Nanobody mutations against a bacterial anti-sigma factor antagonist

The target, an anti-sigma factor antagonist: MKVELIDHDGVIVVSPSGEIDMYSSPELRKQLLSLIKKKTSPIIVALRDVSYIDSSGIATFVEALKRMMPYKGKLKITEIPESIMKIFNFSKLDKVFEMYETIDDAIKS

The starting nanobody, numbered sequentially along its chain: QVQLVESGGGLVQAGGSLRLSCAASGSFDSGDTRGWYRQAPGKERELVAAIDVALGFEYYADSVKGRFTISRDNAKNTVYLQMNSLKPEDTAVYYCAADDISKWKAYWGQGTQVTVSS

Computed backbone of the complex, before any changes:
């Protein structure tokens, strides 16, 4: 799993690729916590290249959301593959996260 | 403290089958994700199959779909990987893993060698 940080019109986009699982999620967590330490907002996560996510990956995003609350930071998830969306829906996380189809939509919101 | 012990590896001819077992000890609760990973020489460790124990949700890597089956025995706190139609490309050390989200920790077994001869 690889995590890219991309500057998209002045907004940081976190773009992991591959599986977000118990083996790989620590690196993603480290990147998100680093951005949160700087009080980055919004943080946009693009999942277009993600093939699988498990409970450790889900927990990583939930932790990020909770840690952003004190500074009213926004975590936005975008470009979610259908297979990953099914996992979010099954876990009822579609009611927890701000989700958008495109990076541009996430930026405009 | 959780300990994971793999068994069932070995040498098998192409087309053959093996069943790996992963017994968890200690006070491990089976409510989290359990998985099988493998690592071939010179390659990175890769996810092979996973199961959400509470929900019965399963994942398989594309390279093993239709040939491998992950399953679980809750009474024995054991997860299995049934490997059918084995290919030389399946040769690797296979590790079982369990996730403990409450401690931000994954547990790993010591690994079991699977060697598939042509």
């Amino acid at each position: 799993m690889k995590v890219e940080l991309i500057d998209h019109d002045g907004v940081i986009v976190v773009s992991p690729s591959g599986e977000i699982d118990m083996y790989s999620s620590p690196e993603l967590r480290k990147q998100l916590l680093s951005l949160i330490k700087k009080k980055t907002s919004p943080i946009i996560v693009a999942l277009r290249d993600v093939s699988y996510i498990d409970s450790s990956g889900i927990a990583t995003f939930v932790e990020a959301l909770k840690r952003m609350m004190p500074y009213k930071g926004k975590l936005k998830i975008t470009e979610i593959p259908e297979s990953i969306m099914k996992i979010f829906n099954f876990s009822k996380l579609d009611k927890v996260f701000e989700m958008y189809e495109t990076i541009d939509d996430a930026i405009k919101s | 403290q959780v300990q994971l012990v793999e068994s069932g590896g070995g040498l098998v001819q192409a087309g053959g089958s093996l069943r790996l077992s992963c017994a968890a000890s200690g006070s491990f609760d089976s409510g989290d994700t359990r998985g099988w990973y493998r690592q071939a020489p010179g390659k990175e460790r890769e996810l092979v199959a996973a199961i959400d124990v509470a929900l019965g949700f399963e994942y398989y890597a594309d390279s093993v779909k239709g040939r491998f089956t992950i399953s679980r025995d809750n009474a024995k706190n054991t997860v299995y990987l049934q490997m059918n139609s084995l290919k030389p490309e399946d040769t690797a050390v296979y590790y079982c893993a369990a996730d403990d989200i409450s401690k931000w920790k994954a547990y790993w077994g010591q690994g079991t060698q699977v060697t598939v001869s042509s």

All structures and binding changes here come from a model's assessment of each variant's interface, not from measurement.

1. W104I replaces a CDR3 tryptophan that lies against the target's Arg29, Ala59, Thr60 and Glu63. Predicted affinity decreases, and the starting nanobody remains the working design. The mutant has no reliable binding mode, perhaps because isoleucine covers less of this helical surface than the broad indole ring.

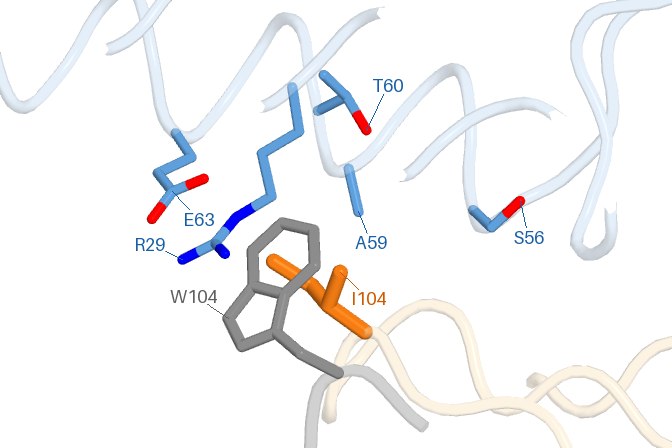
W104I on the earlier pose near target Arg29, Ala59 and Glu63, with the old side chain gray, the new one orange and target residues blue. These views use one predicted model apiece and draw its polar contacts as dashes; the description keeps to bonds found in a majority of the models.

2. D99S/W104I/A106T pairs that mutation with others in CDR3. Asp99 and Ala106 both touch target Met22, and Asp99 hydrogen-bonds to target Ser56 while sitting near the like-charged Asp54. The combination is predicted to be helpful and becomes the working design. Ser99 keeps the Met22 contact, Ile104 meets Arg29, Ala59 and Glu63, and both Thr106 and framework Tyr37 gain hydrogen bonds to the target backbone. Since W104I failed alone, charge relief at 99 or the threonine's bond may make the difference, although binder Asp52 now approaches Asp54.

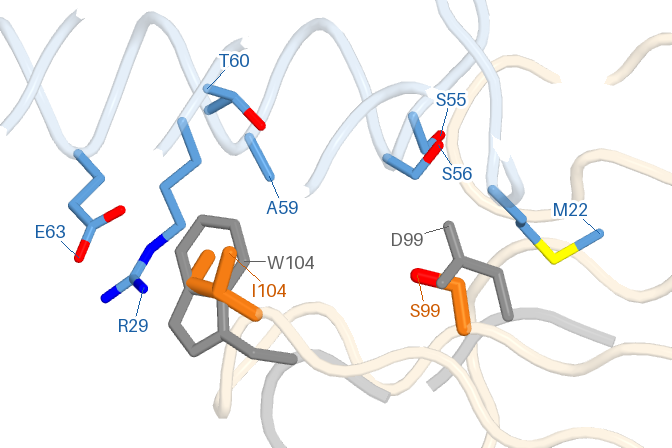
W104I and D99S among target Met22, Arg29, Ser56 and Glu63.

3. L55F/A97D/I104L alters CDR2 Leu55, which touches target Asp54, Ile58 and Ile87; CDR3 Ala97, against target Met22; and the new Ile104. Predicted affinity decreases. The nanobody docks differently, with Phe55 at target Ala59, Glu63 and Lys66, Asp97 in a salt bridge with Lys92, and Leu104 at Phe90. A charge may be unwelcome beside the methionine, but no mutation is isolated.

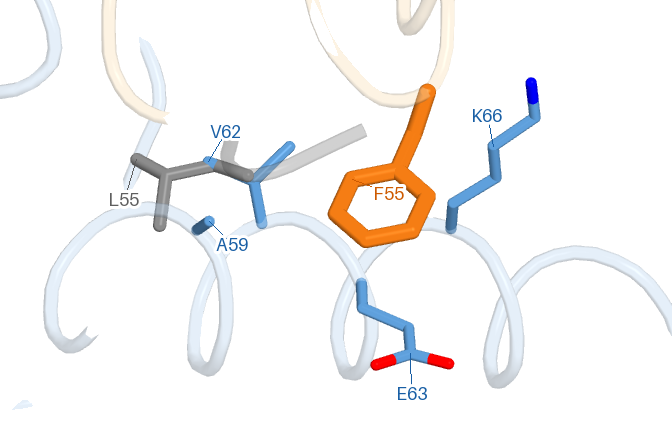
L55F near target Ala59, Glu63 and Lys66, with the old binder laid onto the new pose.

4. A54E changes a CDR2 alanine that only grazes target Ser55. The mutation is predicted to be very harmful, and no dependable complex emerges. Repulsion is a plausible cause, as it adds a carboxylate near target Asp54, which already faces binder Asp52.

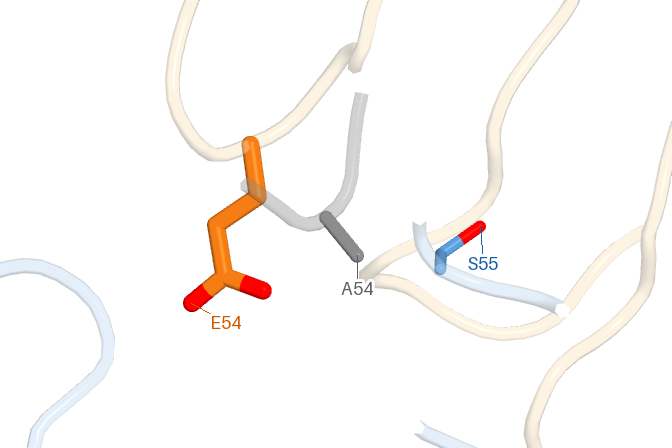
A54E beside target Ser55.

5. R34M/F57Y/S99D changes CDR1 Arg34, in marginal contact with target Met22; CDR2 Phe57, against target Tyr52 and Asp54; and Ser99, against Met22. Predicted affinity decreases sharply, and the pose becomes uncertain. Restoring Asp99 may revive its repulsion with Asp54, though the other mutations could contribute.

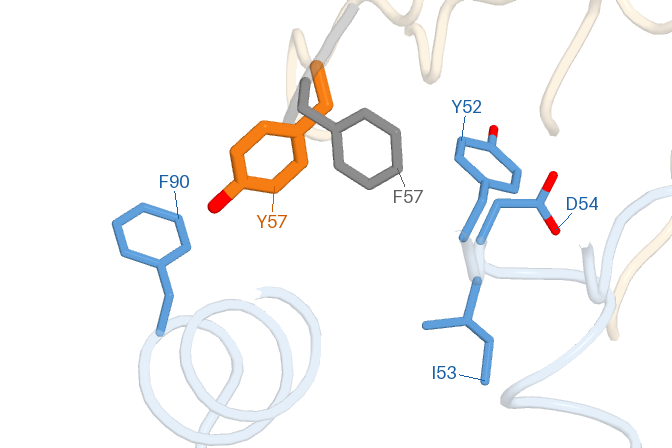
F57Y on the earlier pose near target Tyr52, Asp54 and Phe90.

6. T33V/A54L replaces CDR1 Thr33, which touches target Met22, and Ala54 at the edge of target Ser55. Predicted affinity increases, and both mutations join the working design. Val33 contacts Met22, Asp54 and Ser55, while Leu54 rests more fully against Ser55. Together they probably improve the fit without adding charge, but their shares are unknown.

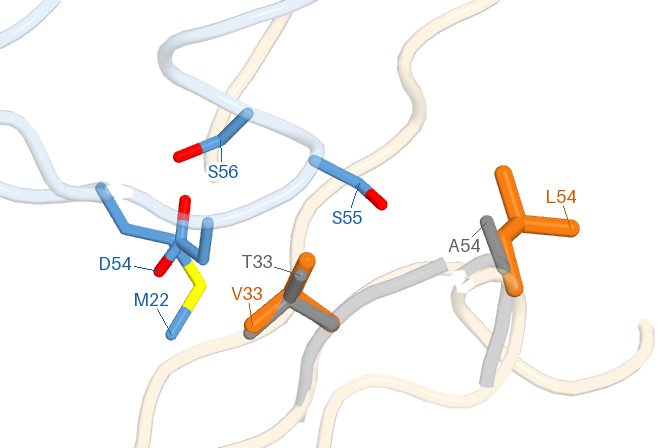
T33V and A54L against target Met22, Asp54 and Ser55.

7. Y59D replaces the CDR2 tyrosine that leans on target Tyr52. A large decrease in predicted affinity follows, with no well-defined docking. A short, charged side chain is probably a poor substitute for contact between aromatic rings.

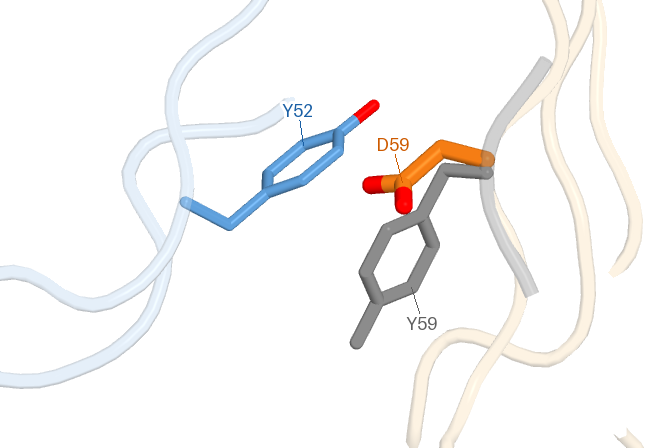
Y59D on the earlier pose beside target Tyr52.

8. L55G/I101M/T106I changes Leu55, still against target Asp54, Ile58 and Ile87; CDR3 Ile101, on target Ser55 and Ala59; and Thr106, bonded to the Met22 backbone. The set is predicted to be very harmful, and the model cannot place the mutant reliably. Losing the leucine's nonpolar surface or the threonine's hydroxyl could matter, as could the more flexible methionine.

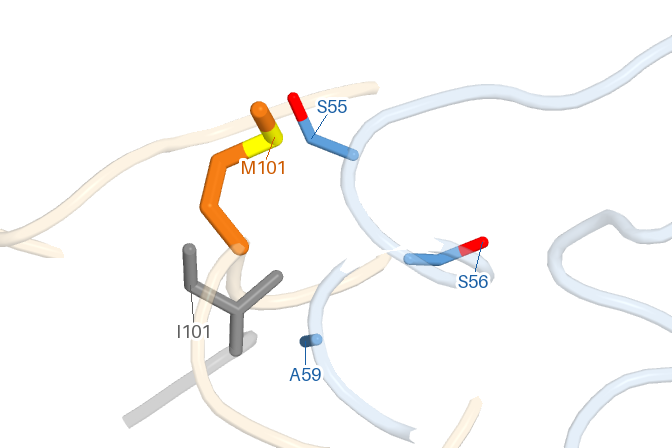
I101M on the earlier pose near target Ser55, Ser56 and Ala59.

9. Y59W/A97M/S99K replaces Tyr59 at target Tyr52, along with Ala97 and Ser99 at target Met22. Predicted affinity decreases steeply, leaving no trustworthy pose. Every replacement is larger, so crowding is a reasonable guess, particularly around Met22.

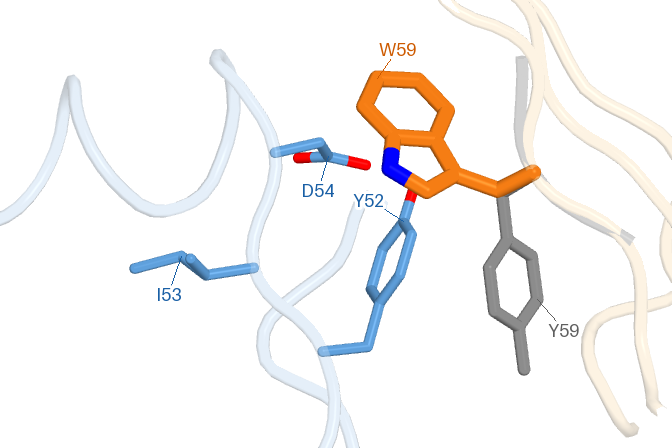
Y59W on the earlier pose near target Tyr52, Ile53 and Asp54.

10. L55Y/Y59L/A97W changes the binder's contacts with the target's Ile58 and Ile87 patch, Tyr52 and Met22, respectively. This mutant is predicted to be very harmful and finds no settled position. Tryptophan may not fit where alanine sat, and Leu59 gives up an aromatic contact, but the effects cannot be separated.

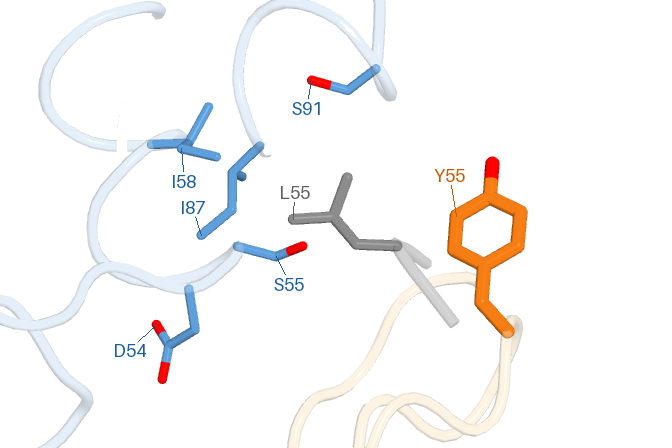
L55Y on the earlier pose near target Asp54, Ile58 and Ile87.

11. F57L replaces the phenylalanine lying against target Tyr52 and Asp54. Predicted affinity decreases greatly. The pose shifts, Leu57 merely brushes target Ile36 and Lys37, and binder Tyr37 loses its packing with Met22 and its bond to the Tyr23 backbone. The flat ring seems to hold the nanobody in register in a way that leucine cannot.

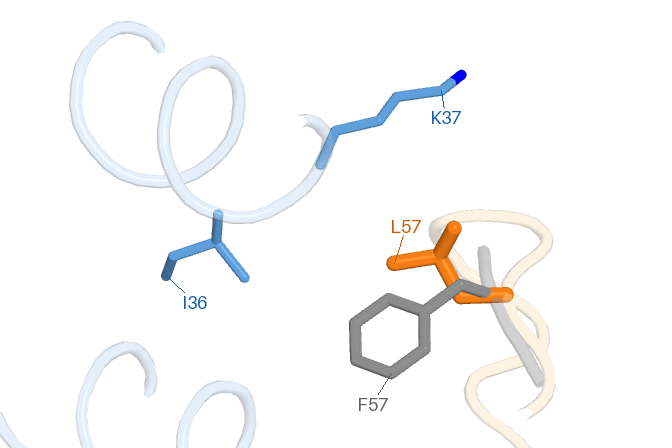
F57L near target Ile36 and Lys37, with the old binder laid onto the new pose.

12. V33Y/S99Y puts tyrosines in place of Val33, which touches target Met22, Asp54 and Ser55, and Ser99, also on Met22. The pair is predicted to be very harmful, yielding no credible complex. There is probably too little room around the methionine for these rings.

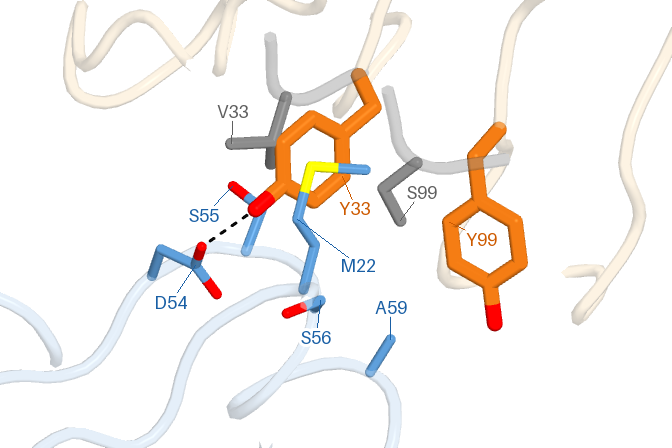
V33Y and S99Y around target Met22, Asp54 and Ser55.

13. R34L replaces the CDR1 arginine that makes only glancing contact with target Met22. The mutation is predicted to be helpful and enters the working design. Leu34 is just as peripheral; binder Leu55 gains contact with target Ser91, while the hydrogen bonds from Tyr37 to the Tyr23 backbone and Thr106 to the Met22 backbone disappear. These contacts do not explain the gain. This position commonly points into a nanobody's core, where leucine might support the loop better.

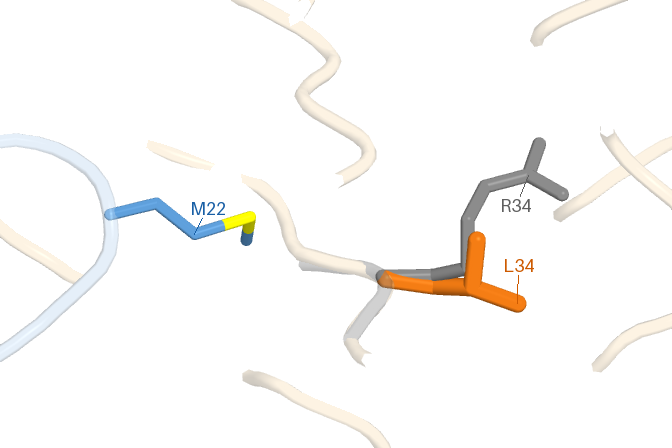
R34L near target Met22.

14. D32H/E58T replaces acidic residues in CDR1 and CDR2, neither of which touches the target consistently. Predicted affinity decreases. The new side chains also stay clear, while Tyr37 regains its bond to the target's Tyr23 backbone and Ile104 touches Glu63, so the contacts leave the loss unexplained.

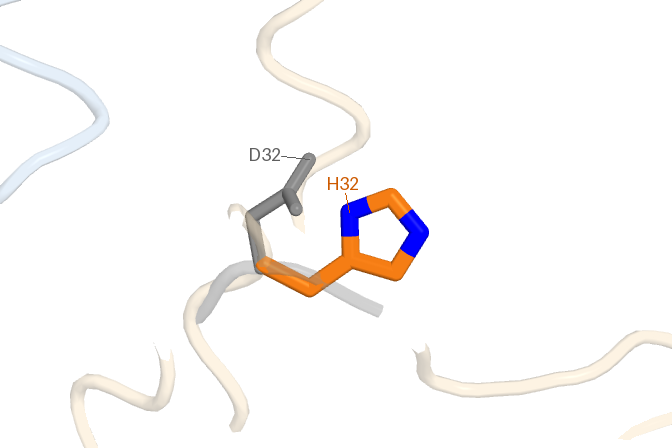
D32H, with no target residue close enough to draw.

15. D52Y/A97F/T106I changes CDR2 Asp52, which lies near target Asp54 and hydrogen-bonds to both the side chain and backbone of Ser55, together with Ala97 and Thr106 at Met22. The result is a large decrease in predicted affinity and an unresolved pose. Any charge relief is presumably outweighed by lost Ser55 bonds, added bulk at Met22, or both.

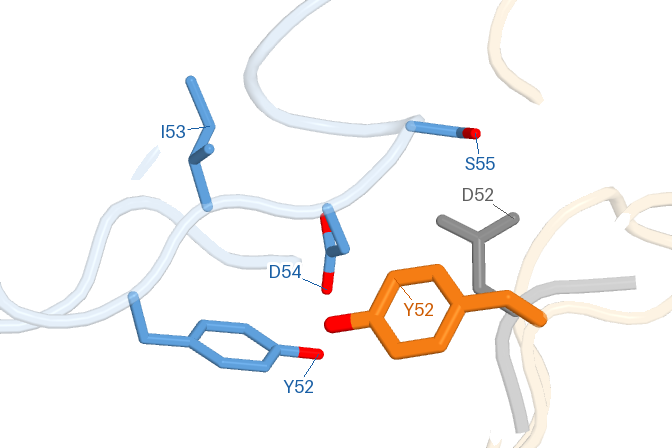
D52Y on the earlier pose near target Tyr52, Asp54 and Ser55.

16. G31I/E58T changes CDR1 Gly31 and CDR2 Glu58, both without lasting target contact. The pair is predicted to be very harmful. Neither replacement engages the target, and binder Asp52 loses its packing against Ser55, which hardly accounts for so large a change. The loop may need glycine's flexibility, although E58T, shared with mutant 14, could also contribute.

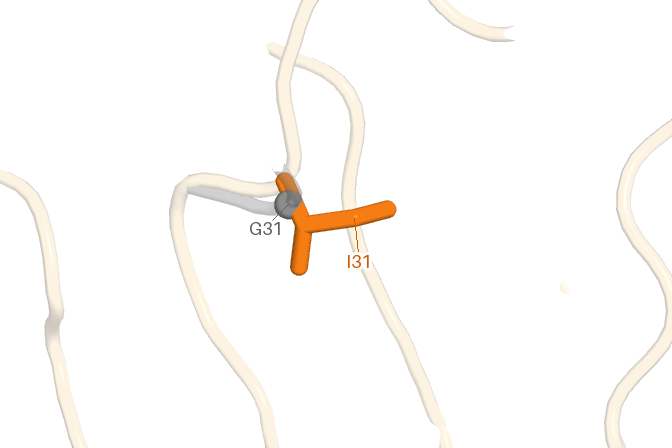
G31I, with no target residue within drawing range.

17. L54Y/L55E/I104V changes Leu54 at target Ser55, Leu55 at Ser91, and Ile104 at Arg29 and Ala59. Predicted affinity decreases markedly. Tyr54 scarcely reaches Ser55, Glu55 touches Phe90 and hydrogen-bonds to Ser91, and Val104 touches Glu63 in place of its former partners. The new bond apparently fails to repay looser packing and a charge beside a nonpolar patch.

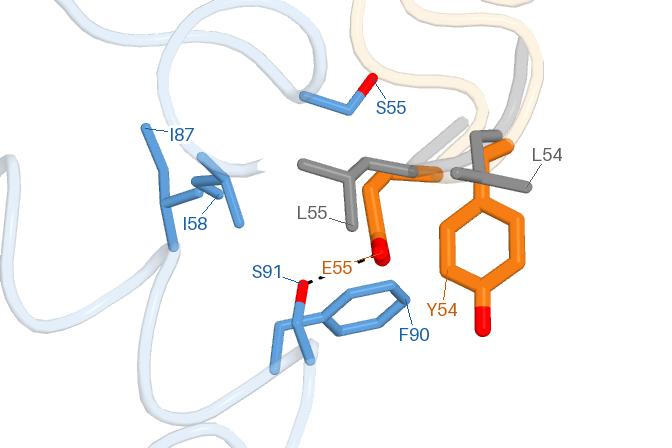
L55E and L54Y near target Ser55, Phe90 and Ser91.

The best design is mutant 13, carrying T33V/R34L/A54L/D99S/W104I/A106T. Its modelled interface is confident, and its predicted affinity is far above that of the start.

Its sequence: QVQLVESGGGLVQAGGSLRLSCAASGSFDSGDVLGWYRQAPGKERELVAAIDVLLGFEYYADSVKGRFTISRDNAKNTVYLQMNSLKPEDTAVYYCAASDISKIKTYWGQGTQVTVSS

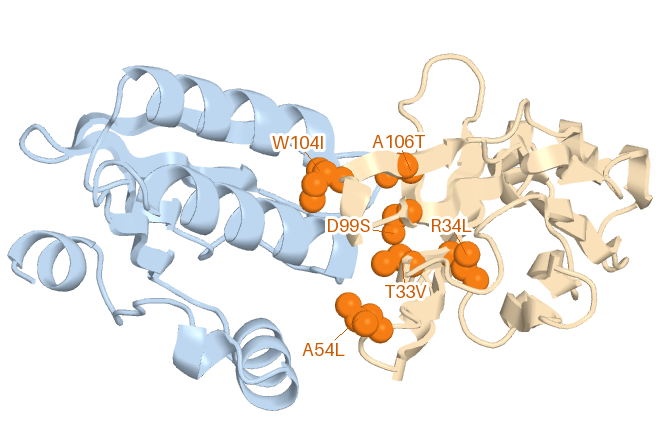
The final complex, with the target pale blue, the binder pale orange and side chains differing from the start as orange spheres.

The predictions favor compact, uncharged side chains around target Met22: binder Val33, Ala97, Ser99 and Thr106. Every mutant adding bulk at 97 or 99 fares poorly, though always alongside other mutations. Framework Tyr37 hydrogen-bonds to target Asp21 and the Met22 backbone, and joins Glu44, Arg45 and Trp108 around target Tyr23; these positions were never varied.

At target Tyr52, the predictions favor keeping binder Phe57 and Tyr59, with Leu47 alongside. Leucine at 57 and aspartate at 59 are each very harmful in the model. Along the target helices, the favored design uses aliphatic residues, Leu54, Leu55, Ile101 and Ile104, although Ile104 succeeds only in combination. Leucine is also preferred to arginine at 34.

Near target Asp54, the predictions argue against acids at binder 54 and probably 99, while Asp52 is accommodated, perhaps through its hydrogen bonds to Ser55. They also counsel caution at binder 31, 32 and 58, where mutations can lower predicted affinity without steady target contact.